# Side-chain substitutions in a minibinder against a methyltransferase DNA-binding domain

A binder at this site must cover nonpolar groups on helices while accommodating the arginines and aspartate nearby and the exposed backbone of a glycine-containing loop. Burying nonpolar surface is generally favorable, but polar groups that lose their water need new partners. The target is a methylated-DNA-[protein]-cysteine S-methyltransferase DNA binding domain-containing protein from Terriglobia, possibly a single domain of it, and the binder has 94 residues.

Target sequence: MSWLPVFRLVKRIPRGRVITYGDVARALRLPGGARSAGRAMAACPSGKGIPWYRVVGAGGRLLIREPYASLQRQLLRADGVTFLGARIDLKQHAWKITSARRKR

Starting binder sequence: MKDIKKLLKKAFKKAGLDEDIFDTIDYDEEENIFIGTSKKYSGLIAIKPYKKDGKNYAAITLRIEKNGSPSEIIENVELEISDEELEELKKLMQ

In silico complex, binder last:
């Protein structure tokens, strides 16, 4: 029941880049997929310096509720993230997680 | 703007930061975000006022960088705010 691996991954996301809940789940092989990643982000501790706003929904949608959707949009826009309407331009801003470990 | 700056100083303190961490705080209308600057730090301050249980609050996320360093400090706080503060924020941030 530890979400620490999720928070460690999210802390690595560079400014100006985002990943999806699905990408988090695939990278960490979370049981329950994107839903589990969503639950981890909802449990994100305050004051730990985790850039929670860099995790977004499929297709670049902002899925969290207000007031945090507004905060997320503000911070991403200030980091130069481009929106195509209500969606983030994932072609430009998706973070490609580089694996240092080979599958065994 | 003076009342908003006092509100933001309360947010800095609640986040465990020096309330005078920035020398200046400016509002960027294009990005709808506050920008803090000092010799040591640069910061983004995202704020969203909202109502809950008949009271006014501001949700605030601080992203702070030490100048010359790639490291980031990210803090989230919520503050109860007055009706006057709520209206000032709404007018400014549209």
């Amino acid at each position: 029941m530890s979400w620490l691996p999720v928070f460690r991954l999210v802390k690595r996301i560079p400014r100006g880049r985002v990943i999806t809940y699905g990408d988090v789940a695939r990278a960490l092989r979370l049981p329950g997929g994107a839903r589990s990643a969503g639950r981890a982000m909802a449990a994100c501790p305050s004051g730990k310096g985790i850039p929670w706003y860099r995790v977004v929904g499929a297709g670049g949608r902002l899925l969290i509720r207000e007031p945090y959707a507004s905060l997320q949009r503000q911070l991403l826009r200030a980091d130069g993230v481009t929106f195509l309407g209500a969606r983030i331009d994932l072609k430009q801003h998706a973070w490609k997680i580089t694996s240092a470990r080979r599958k065994r | 703007m003076k009342d908003i700056k006092k509100l933001l100083k309360k947010a800095f303190k609640k986040a465990g930061l020096d309330e005078d961490i920035f020398d200046t705080i400016d509002y960027d209308e294009e990005e709808n975000i506050f920008i803090g600057t000092s010799k040591k730090y640069s910061g983004l301050i995202a704020i969203k006022p909202y109502k809950k249980d008949g009271k006014n609050y501001a949700a605030i996320t601080l992203r702070i960088e030490k100048n010359g360093s790639p490291s980031e400090i990210i803090e989230n706080v919520e503050l109860e705010i007055s009706d006057e503060e709520l209206e000032e924020l709404k007018k400014l941030m549209q």

Every structure and binding outcome here is computed, and none comes from measurement.

The starting binder meets the target mainly through β-strands. Strands 2 and 3 lie against the target's helical stretch from Pro67 to Ala78, strand 4 reaches its Arg15, Trp52 and Asp79, and strand 5 follows its loop from Ser46 to Pro51. Each trial applies script-chosen substitutions to the baseline, meaning the best design so far.

## Y50F+E75S

Binder Tyr50, on strand 3, rests on target Pro67, while binder Glu75, on strand 5, grazes target Gly47. Per the model, binding after Y50F+E75S moves upward, and the variant becomes the baseline.

Phe50 keeps the proline contact, Ser75 lightly touches target Ser46 and Gly47, and binder Leu44 leaves target Ala78. Shedding a hydroxyl and a poorly partnered charge may lower the cost of displacing water, but the contacts offer no clear explanation, and neither substitution can be credited alone.

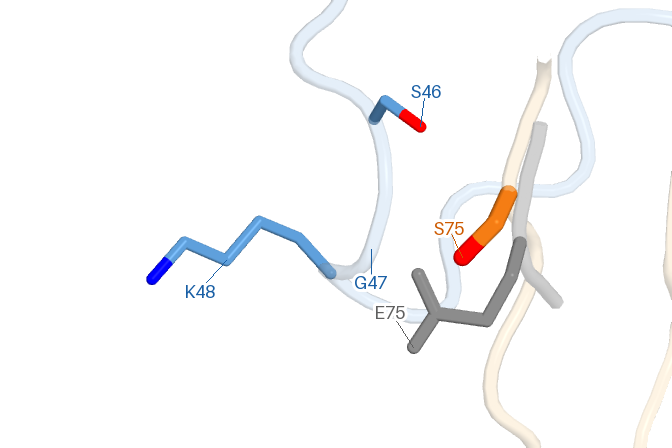
E75S is shown near target Ser46, Gly47 and Lys48, with the old side chain gray, the new one orange and target residues blue. These views use one predicted model apiece and draw its polar contacts as dashes; some don't hold up in repeat predictions, and the text doesn't count them.

## R63S

Binder Arg63, on strand 4, forms a salt bridge with target Asp79 and a hydrogen bond with Tyr53. It also lies against target Arg15 and near Arg54, both of like charge. Against the baseline, the R63S variant loses heavily on predicted affinity and is discarded.

Ser63 still hydrogen-bonds to target Tyr53 and touches it, but the salt bridge is gone. Pairing with the aspartate probably outweighs any repulsion from the neighboring arginines.

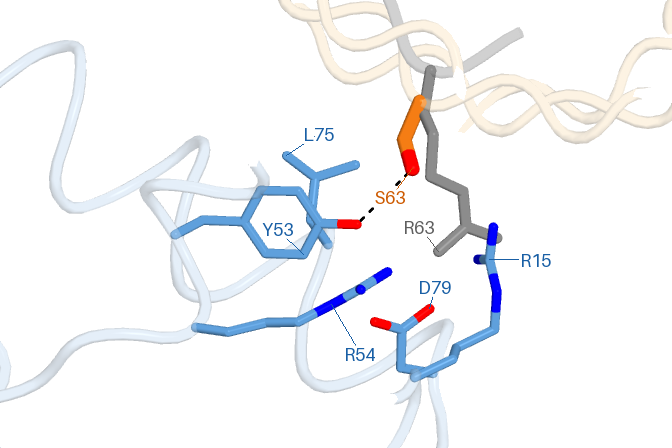
R63S is shown with target Arg15, Tyr53, Arg54, Leu75 and Asp79.

## E30L+E65L

Binder Glu30, in a loop, has a backbone hydrogen bond with target Arg77, and Glu65, on strand 4, pairs with target Arg15. Relative to the baseline, E30L+E65L seems in the model to strongly disfavor complex formation, and it is dropped.

Each leucine merely brushes the corresponding arginine, and binder Arg63 loses its contacts with target Arg15 and Tyr53. Glu65 may normally offset the positive charge crowded around Arg63, although the change at position 30 could also be responsible.

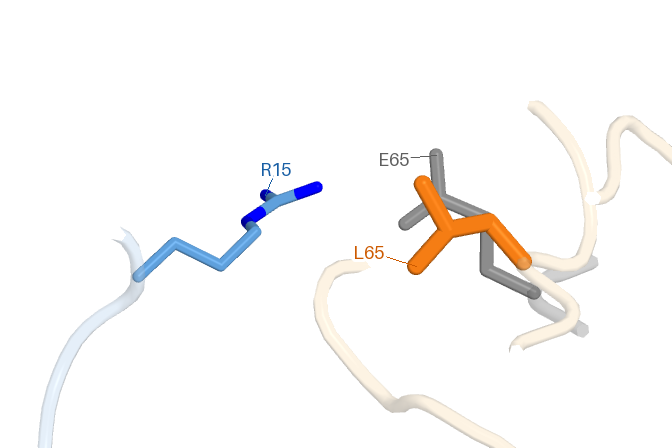
E65L is shown beside target Arg15.

## I74E

Binder Ile74, on strand 5, covers target Gly49, Ile50, Pro51 and Tyr53, and its backbone hydrogen-bonds to that of Gly47. With I74E, predicted binding gets worse, so isoleucine stays.

Glu74 keeps the backbone bond and gains a hydrogen bond and packing with target Trp52, but gives up the original side-chain contacts. The new polar interaction apparently cannot repay the loss of nonpolar cover on the loop.

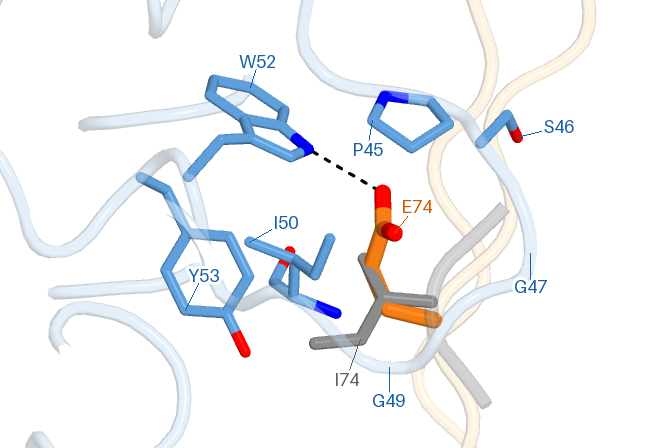
I74E is shown with target Pro45, Ser46, Gly47, Gly49, Ile50, Trp52 and Tyr53.

## I33M+I74L

Binder Ile33, on strand 2, sits against target Gln74, Leu75 and Ala78, while binder Ile74 covers the loop around target Pro51. Per the model, binding after I33M+I74L moves downward, and the baseline stands.

Met33 reaches the same partners, and Leu74 trades target Ile50 for Trp52. The backbone bonds from binder Glu30 to target Arg77 and from binder Ile47 to target Gln74 disappear, although binder Asn32 gains one to Gln74. Both replacements are hydrophobic, so the cost probably lies in shape, at either position or both.

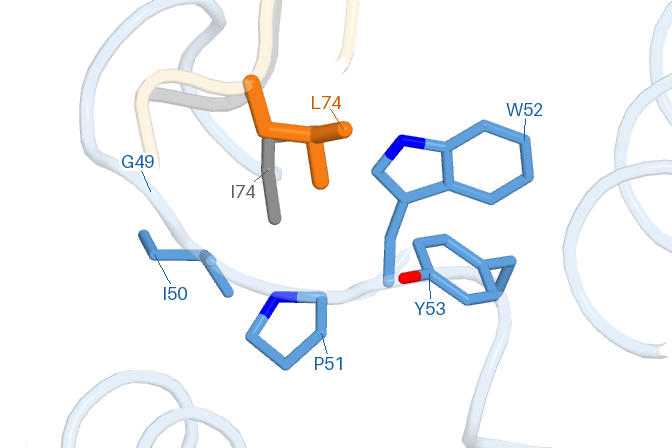
I74L is shown with target Gly49, Ile50, Pro51, Trp52 and Tyr53.

## S71E

Binder Ser71 lies in a loop and has no persistent contact with the target. Against the baseline, the S71E variant roughly ties on predicted affinity and is not adopted.

Glu71 finds no steady partner either. A charge that presumably remains in water contributes little, even near a target rich in basic residues.

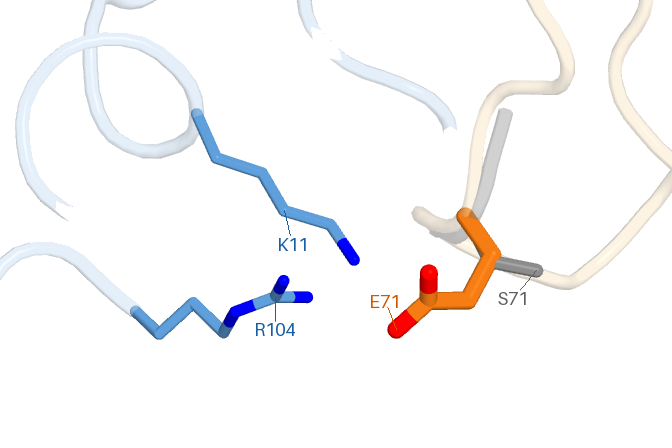
S71E is shown with target Lys11 and Arg104.

## F50T+S75D

Binder Phe50 rests on target Pro67, and binder Ser75 skims target Ser46 and Gly47. Relative to the baseline, F50T+S75D is predicted to disfavor complex formation sharply, and it is set aside.

Thr50 still touches the proline, while Asp75 hydrogen-bonds to target Ser46 and presses against Gly47. Threonine may cover the proline less well than an aromatic ring does, or the aspartate may be costly to desolvate. An added hydrogen bond evidently does not guarantee a better prediction.

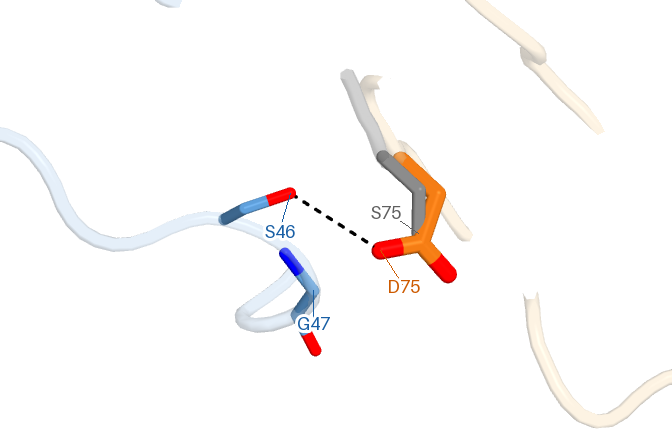
S75D is shown beside target Ser46 and Gly47.

## A59Q+N76K

Binder Ala59, on strand 4, contacts target Pro67 and Tyr68. Binder Asn76, on strand 5, has a backbone hydrogen bond with target Ser46 and both touches and hydrogen-bonds to Trp52. With A59Q+N76K, predicted binding gets much worse, and neither substitution is kept.

The model cannot place this variant reliably, so its contacts are unknown. Glutamine may crowd the space that a methyl group occupied, and a lysine side chain cannot accept a hydrogen bond as asparagine can.

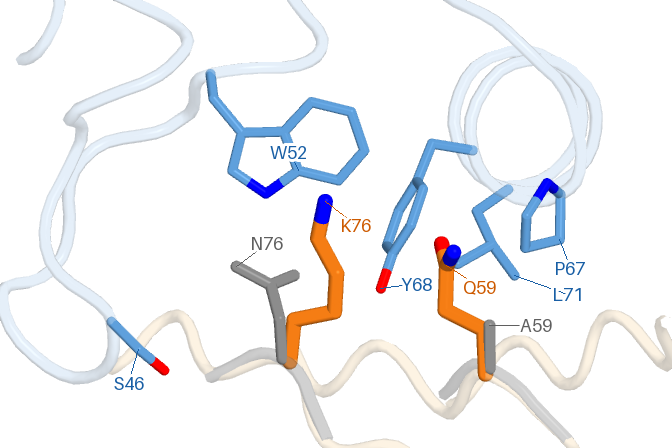
A59Q+N76K is laid onto the baseline pose, with target Ser46, Trp52, Pro67, Tyr68 and Leu71.

## A46V+E72A

Binder Ala46, on strand 3, nestles against target Leu71, Gln74 and Leu75, and binder Glu72, on strand 5, forms a salt bridge with target Arg15. Per the model, binding after A46V+E72A moves steeply downward, leaving the baseline in place.

No dependable arrangement of the complex emerges. Valine may be too bulky to fit against the helix, but the simultaneous loss of a salt bridge prevents a firm assignment.

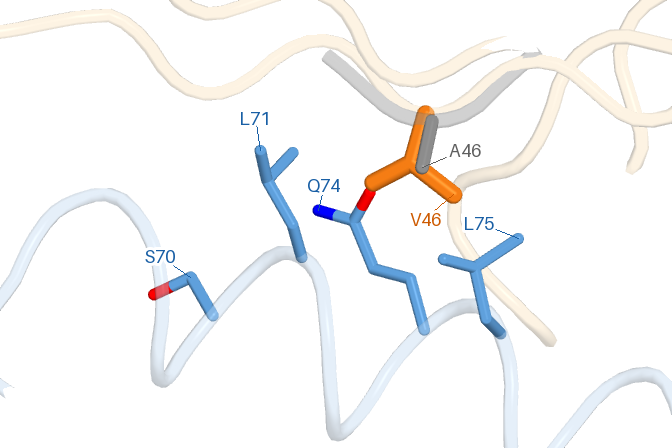
A46V is laid onto the baseline pose, with target Ser70, Leu71, Gln74 and Leu75.

## F50P+I74V

Binder Phe50 contacts target Pro67, and binder Ile74 lies across target Gly49, Ile50, Pro51 and Tyr53. Against the baseline, the F50P+I74V variant loses badly on predicted affinity and is rejected.

Its position on the target is uncertain. Proline lacks a backbone amide hydrogen and may distort strand 3, while valine offers the target loop less surface than isoleucine. Either could contribute.

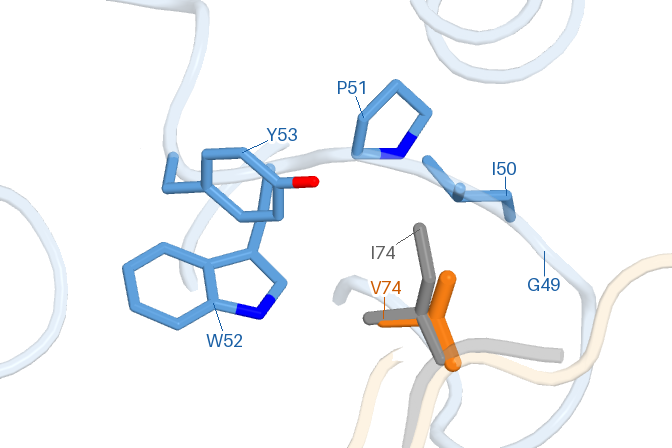
I74V is laid onto the baseline pose, with target Gly49, Ile50, Pro51, Trp52 and Tyr53.

## I33A

Binder Ile33 spans target Gln74, Leu75 and Ala78. Relative to the baseline, I33A seems to disfavor complex formation in the model, so it is not carried forward.

Ala33 makes no lasting contact. Binder Leu44 regains target Ala78, but among other losses binder Ala46 leaves target Leu71 and Glu30 loses its backbone bond to target Arg77. The isoleucine probably both covers the helix and helps seat its neighbors.

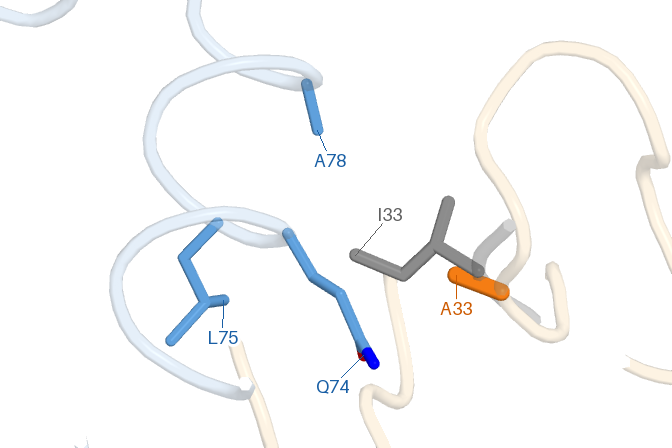
I33A is shown with target Gln74, Leu75 and Ala78.

## R63E+E65A

Binder Arg63 and Glu65 form salt bridges with target Asp79 and Arg15, respectively. With R63E+E65A, predicted binding gets far worse, and the baseline is retained.

The model settles on no credible complex. Glutamate at position 63 might seem suited to the nearby target arginines, but it would also face Asp79, and alanine cannot pair with Arg15. The result agrees with R63S, although it does not separate the two substitutions.

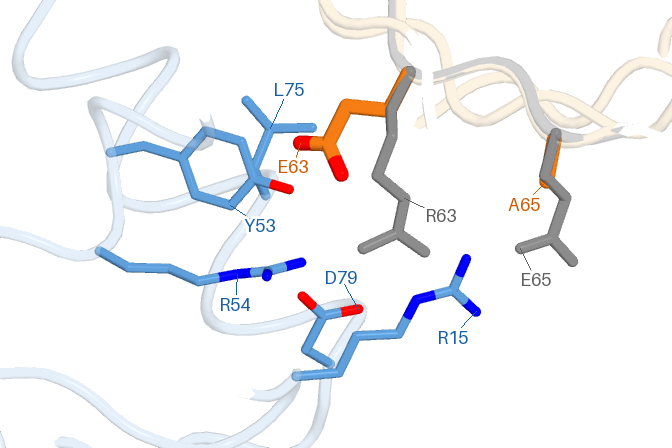
R63E+E65A is laid onto the baseline pose, with target Arg15, Tyr53, Arg54, Leu75 and Asp79.

## T61A

Binder Thr61, on strand 4, touches target Trp52 and Leu75. Per the model, binding after T61A moves neither appreciably up nor down, and threonine remains.

Ala61 contacts target Leu71 instead. Binder Leu44 gains target Leu75 and Ala78, and Asn76 gains target Tyr68, while binder Arg63 and Ile74 lose target Tyr53. The interface appears to resettle around the smaller residue, with gains offsetting losses.

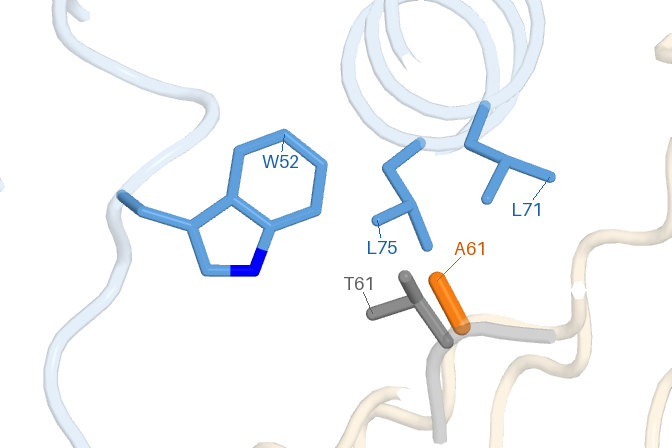
T61A is shown with target Trp52, Leu71 and Leu75.

## F50L+S75I

Binder Phe50 lies on target Pro67, and binder Ser75 is at the margin of target Ser46 and Gly47. Against the baseline, the F50L+S75I variant loses by a wide margin on predicted affinity and is discarded.

The modelled placement is too uncertain to assign contacts. Leucine lacks a flat face to set against proline, and isoleucine may suit the polar loop backbone poorly. Every replacement of Phe50 so far accompanies a second substitution, so a preference for an aromatic ring remains an inference.

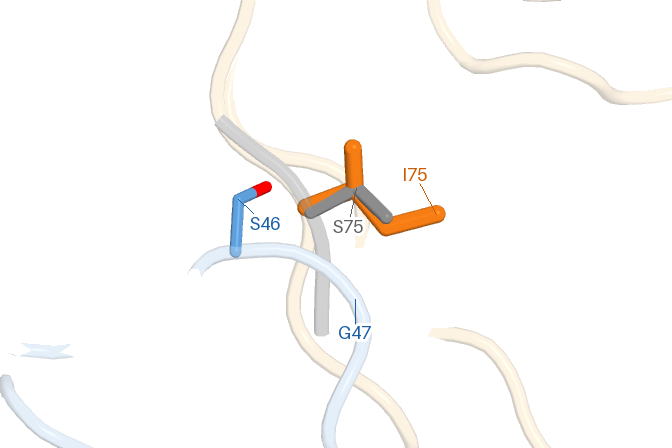
S75I is laid onto the baseline pose, with target Ser46 and Gly47.

## A46D

The methyl group of binder Ala46 faces target Leu71, Gln74 and Leu75. Relative to the baseline, A46D is predicted to disfavor complex formation severely, and alanine stays.

No trustworthy pose is found, but here a single substitution is responsible. Aspartate would push a larger, charged group against the leucines. Together with the valine variant, this suggests a tight space suited to a small nonpolar side chain.

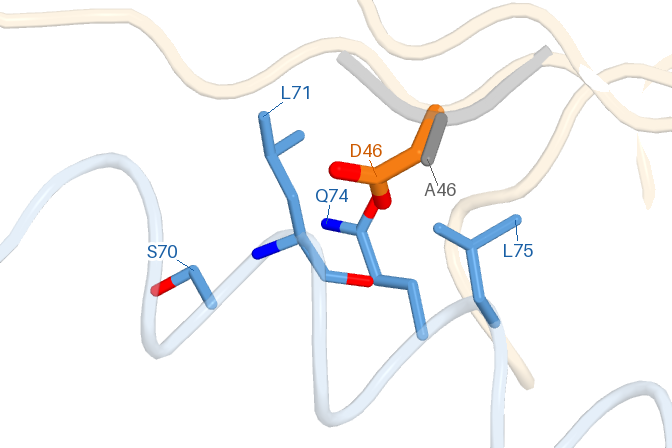
A46D is laid onto the baseline pose, with target Ser70, Leu71, Gln74 and Leu75.

## E72P

Binder Glu72 pairs with target Arg15 in the baseline. With E72P, predicted binding stays about where it was, and the substitution is not adopted.

Pro72 only grazes target Gly49. Binder Arg63 no longer lies against target Arg15, while binder Glu31 gains packing on target Arg77. The Glu72 salt bridge appears dispensable, perhaps because binder Glu65 also serves Arg15. This makes valine the likelier cause of the loss with A46V+E72A.

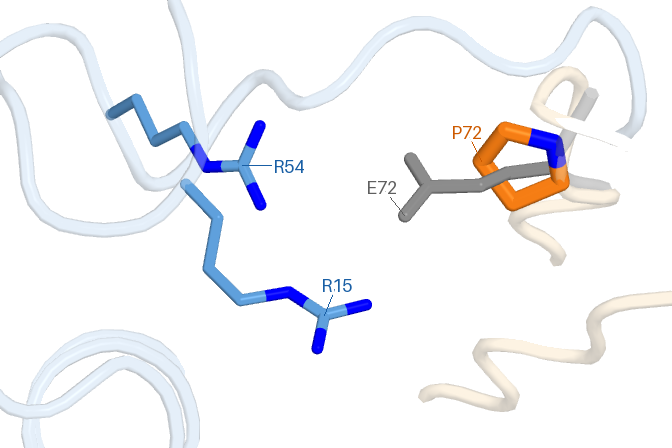
E72P is shown with target Arg15 and Arg54.

## E31N

Binder Glu31, in the loop before strand 2, forms a salt bridge with target Arg77. Per the model, binding after E31N moves upward, and this variant becomes the baseline.

Asn31 gives up the salt bridge and lies against target Arg77 and Ala78, while binder Leu44 gains target Leu75 and Ala78. A shorter, neutral side chain may fit the end of the helix more closely. Leu44 makes the same gains in T61A without net benefit, so they may not explain the result alone.

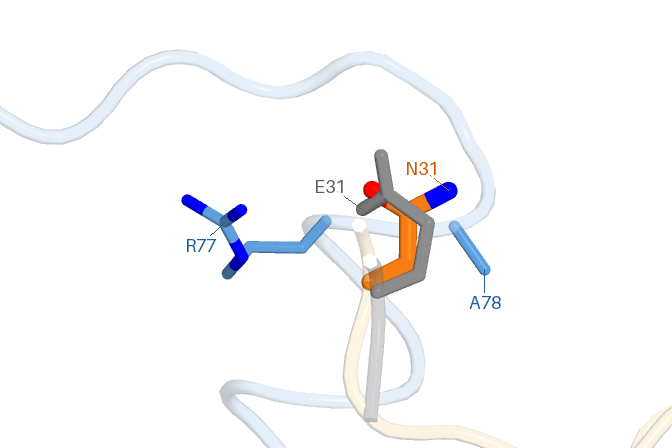
E31N is shown with target Arg77 and Ala78.

## N31S+K48V

Binder Asn31 contacts target Arg77 and Ala78, and binder Lys48, on strand 3, runs along target Pro67, Ser70 and Leu71. Against the baseline, the N31S+K48V variant loses on predicted affinity and is set aside.

Val48 keeps the same partners, but Ser31 touches only target Ala78. Binder Glu30 loses its backbone bond to target Arg77, and Leu44 leaves target Leu75 and Ala78. Serine may be too small to hold this edge in place, although an effect of valine cannot be excluded.

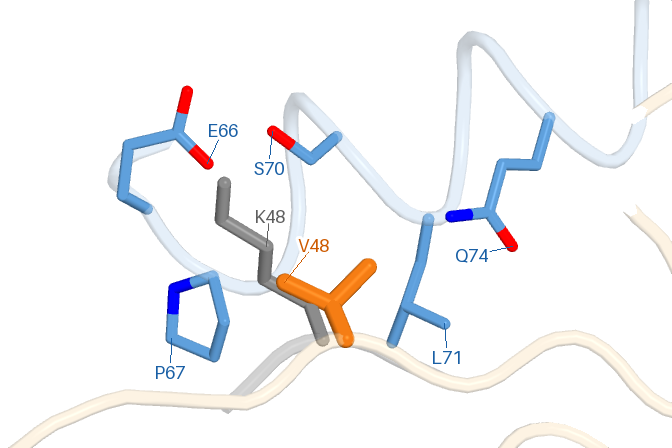
K48V is shown with target Glu66, Pro67, Ser70, Leu71 and Gln74.

## The resulting design

The best design carries E31N+Y50F+E75S. It is predicted to bind far better than the starting design, and its interface is modelled with confidence.

Final binder sequence: MKDIKKLLKKAFKKAGLDEDIFDTIDYDEENNIFIGTSKKYSGLIAIKPFKKDGKNYAAITLRIEKNGSPSEIISNVELEISDEELEELKKLMQ

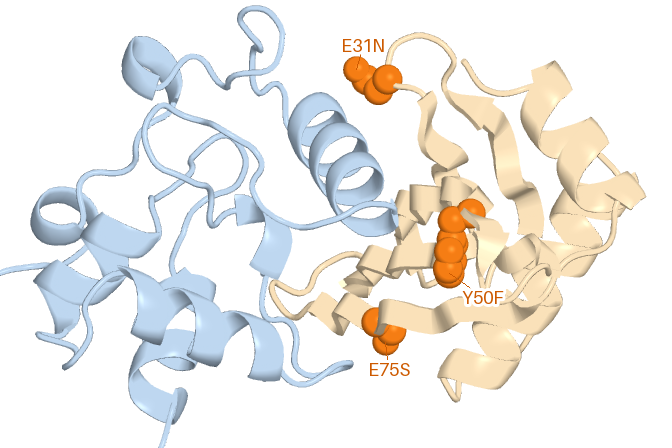
The whole final complex is shown with the target pale blue, the binder pale orange and the side chains that differ from the start as orange spheres.

## What the target asks of a binder

Along the target helix bearing Leu71, Leu75 and Ala78, the predictions favor closely fitted nonpolar side chains: a small alanine at binder position 46 and a larger isoleucine at 33. At the helix end, they favor asparagine over glutamate at binder position 31. Over the target loop around Pro51, they favor isoleucine at binder position 74, and opposite target Asp79, arginine at 63.

Evidence from paired substitutions is less certain. It supports, on the binder, phenylalanine at 50 and alanine at 59 against target Pro67, glutamate at 65 against target Arg15, serine at 75 beside the loop, and asparagine at 76 against target Trp52. Binder positions 61, 71 and 72 tolerate the substitutions tried.

The predictions argue against placing charge on the nonpolar patches, shrinking binder Ile33, removing the partner of target Asp79 and, probably, adding bulk at binder position 46. They also warn against valuing all salt bridges equally, since here the loss of one can be costly, neutral or favorable depending on its surroundings.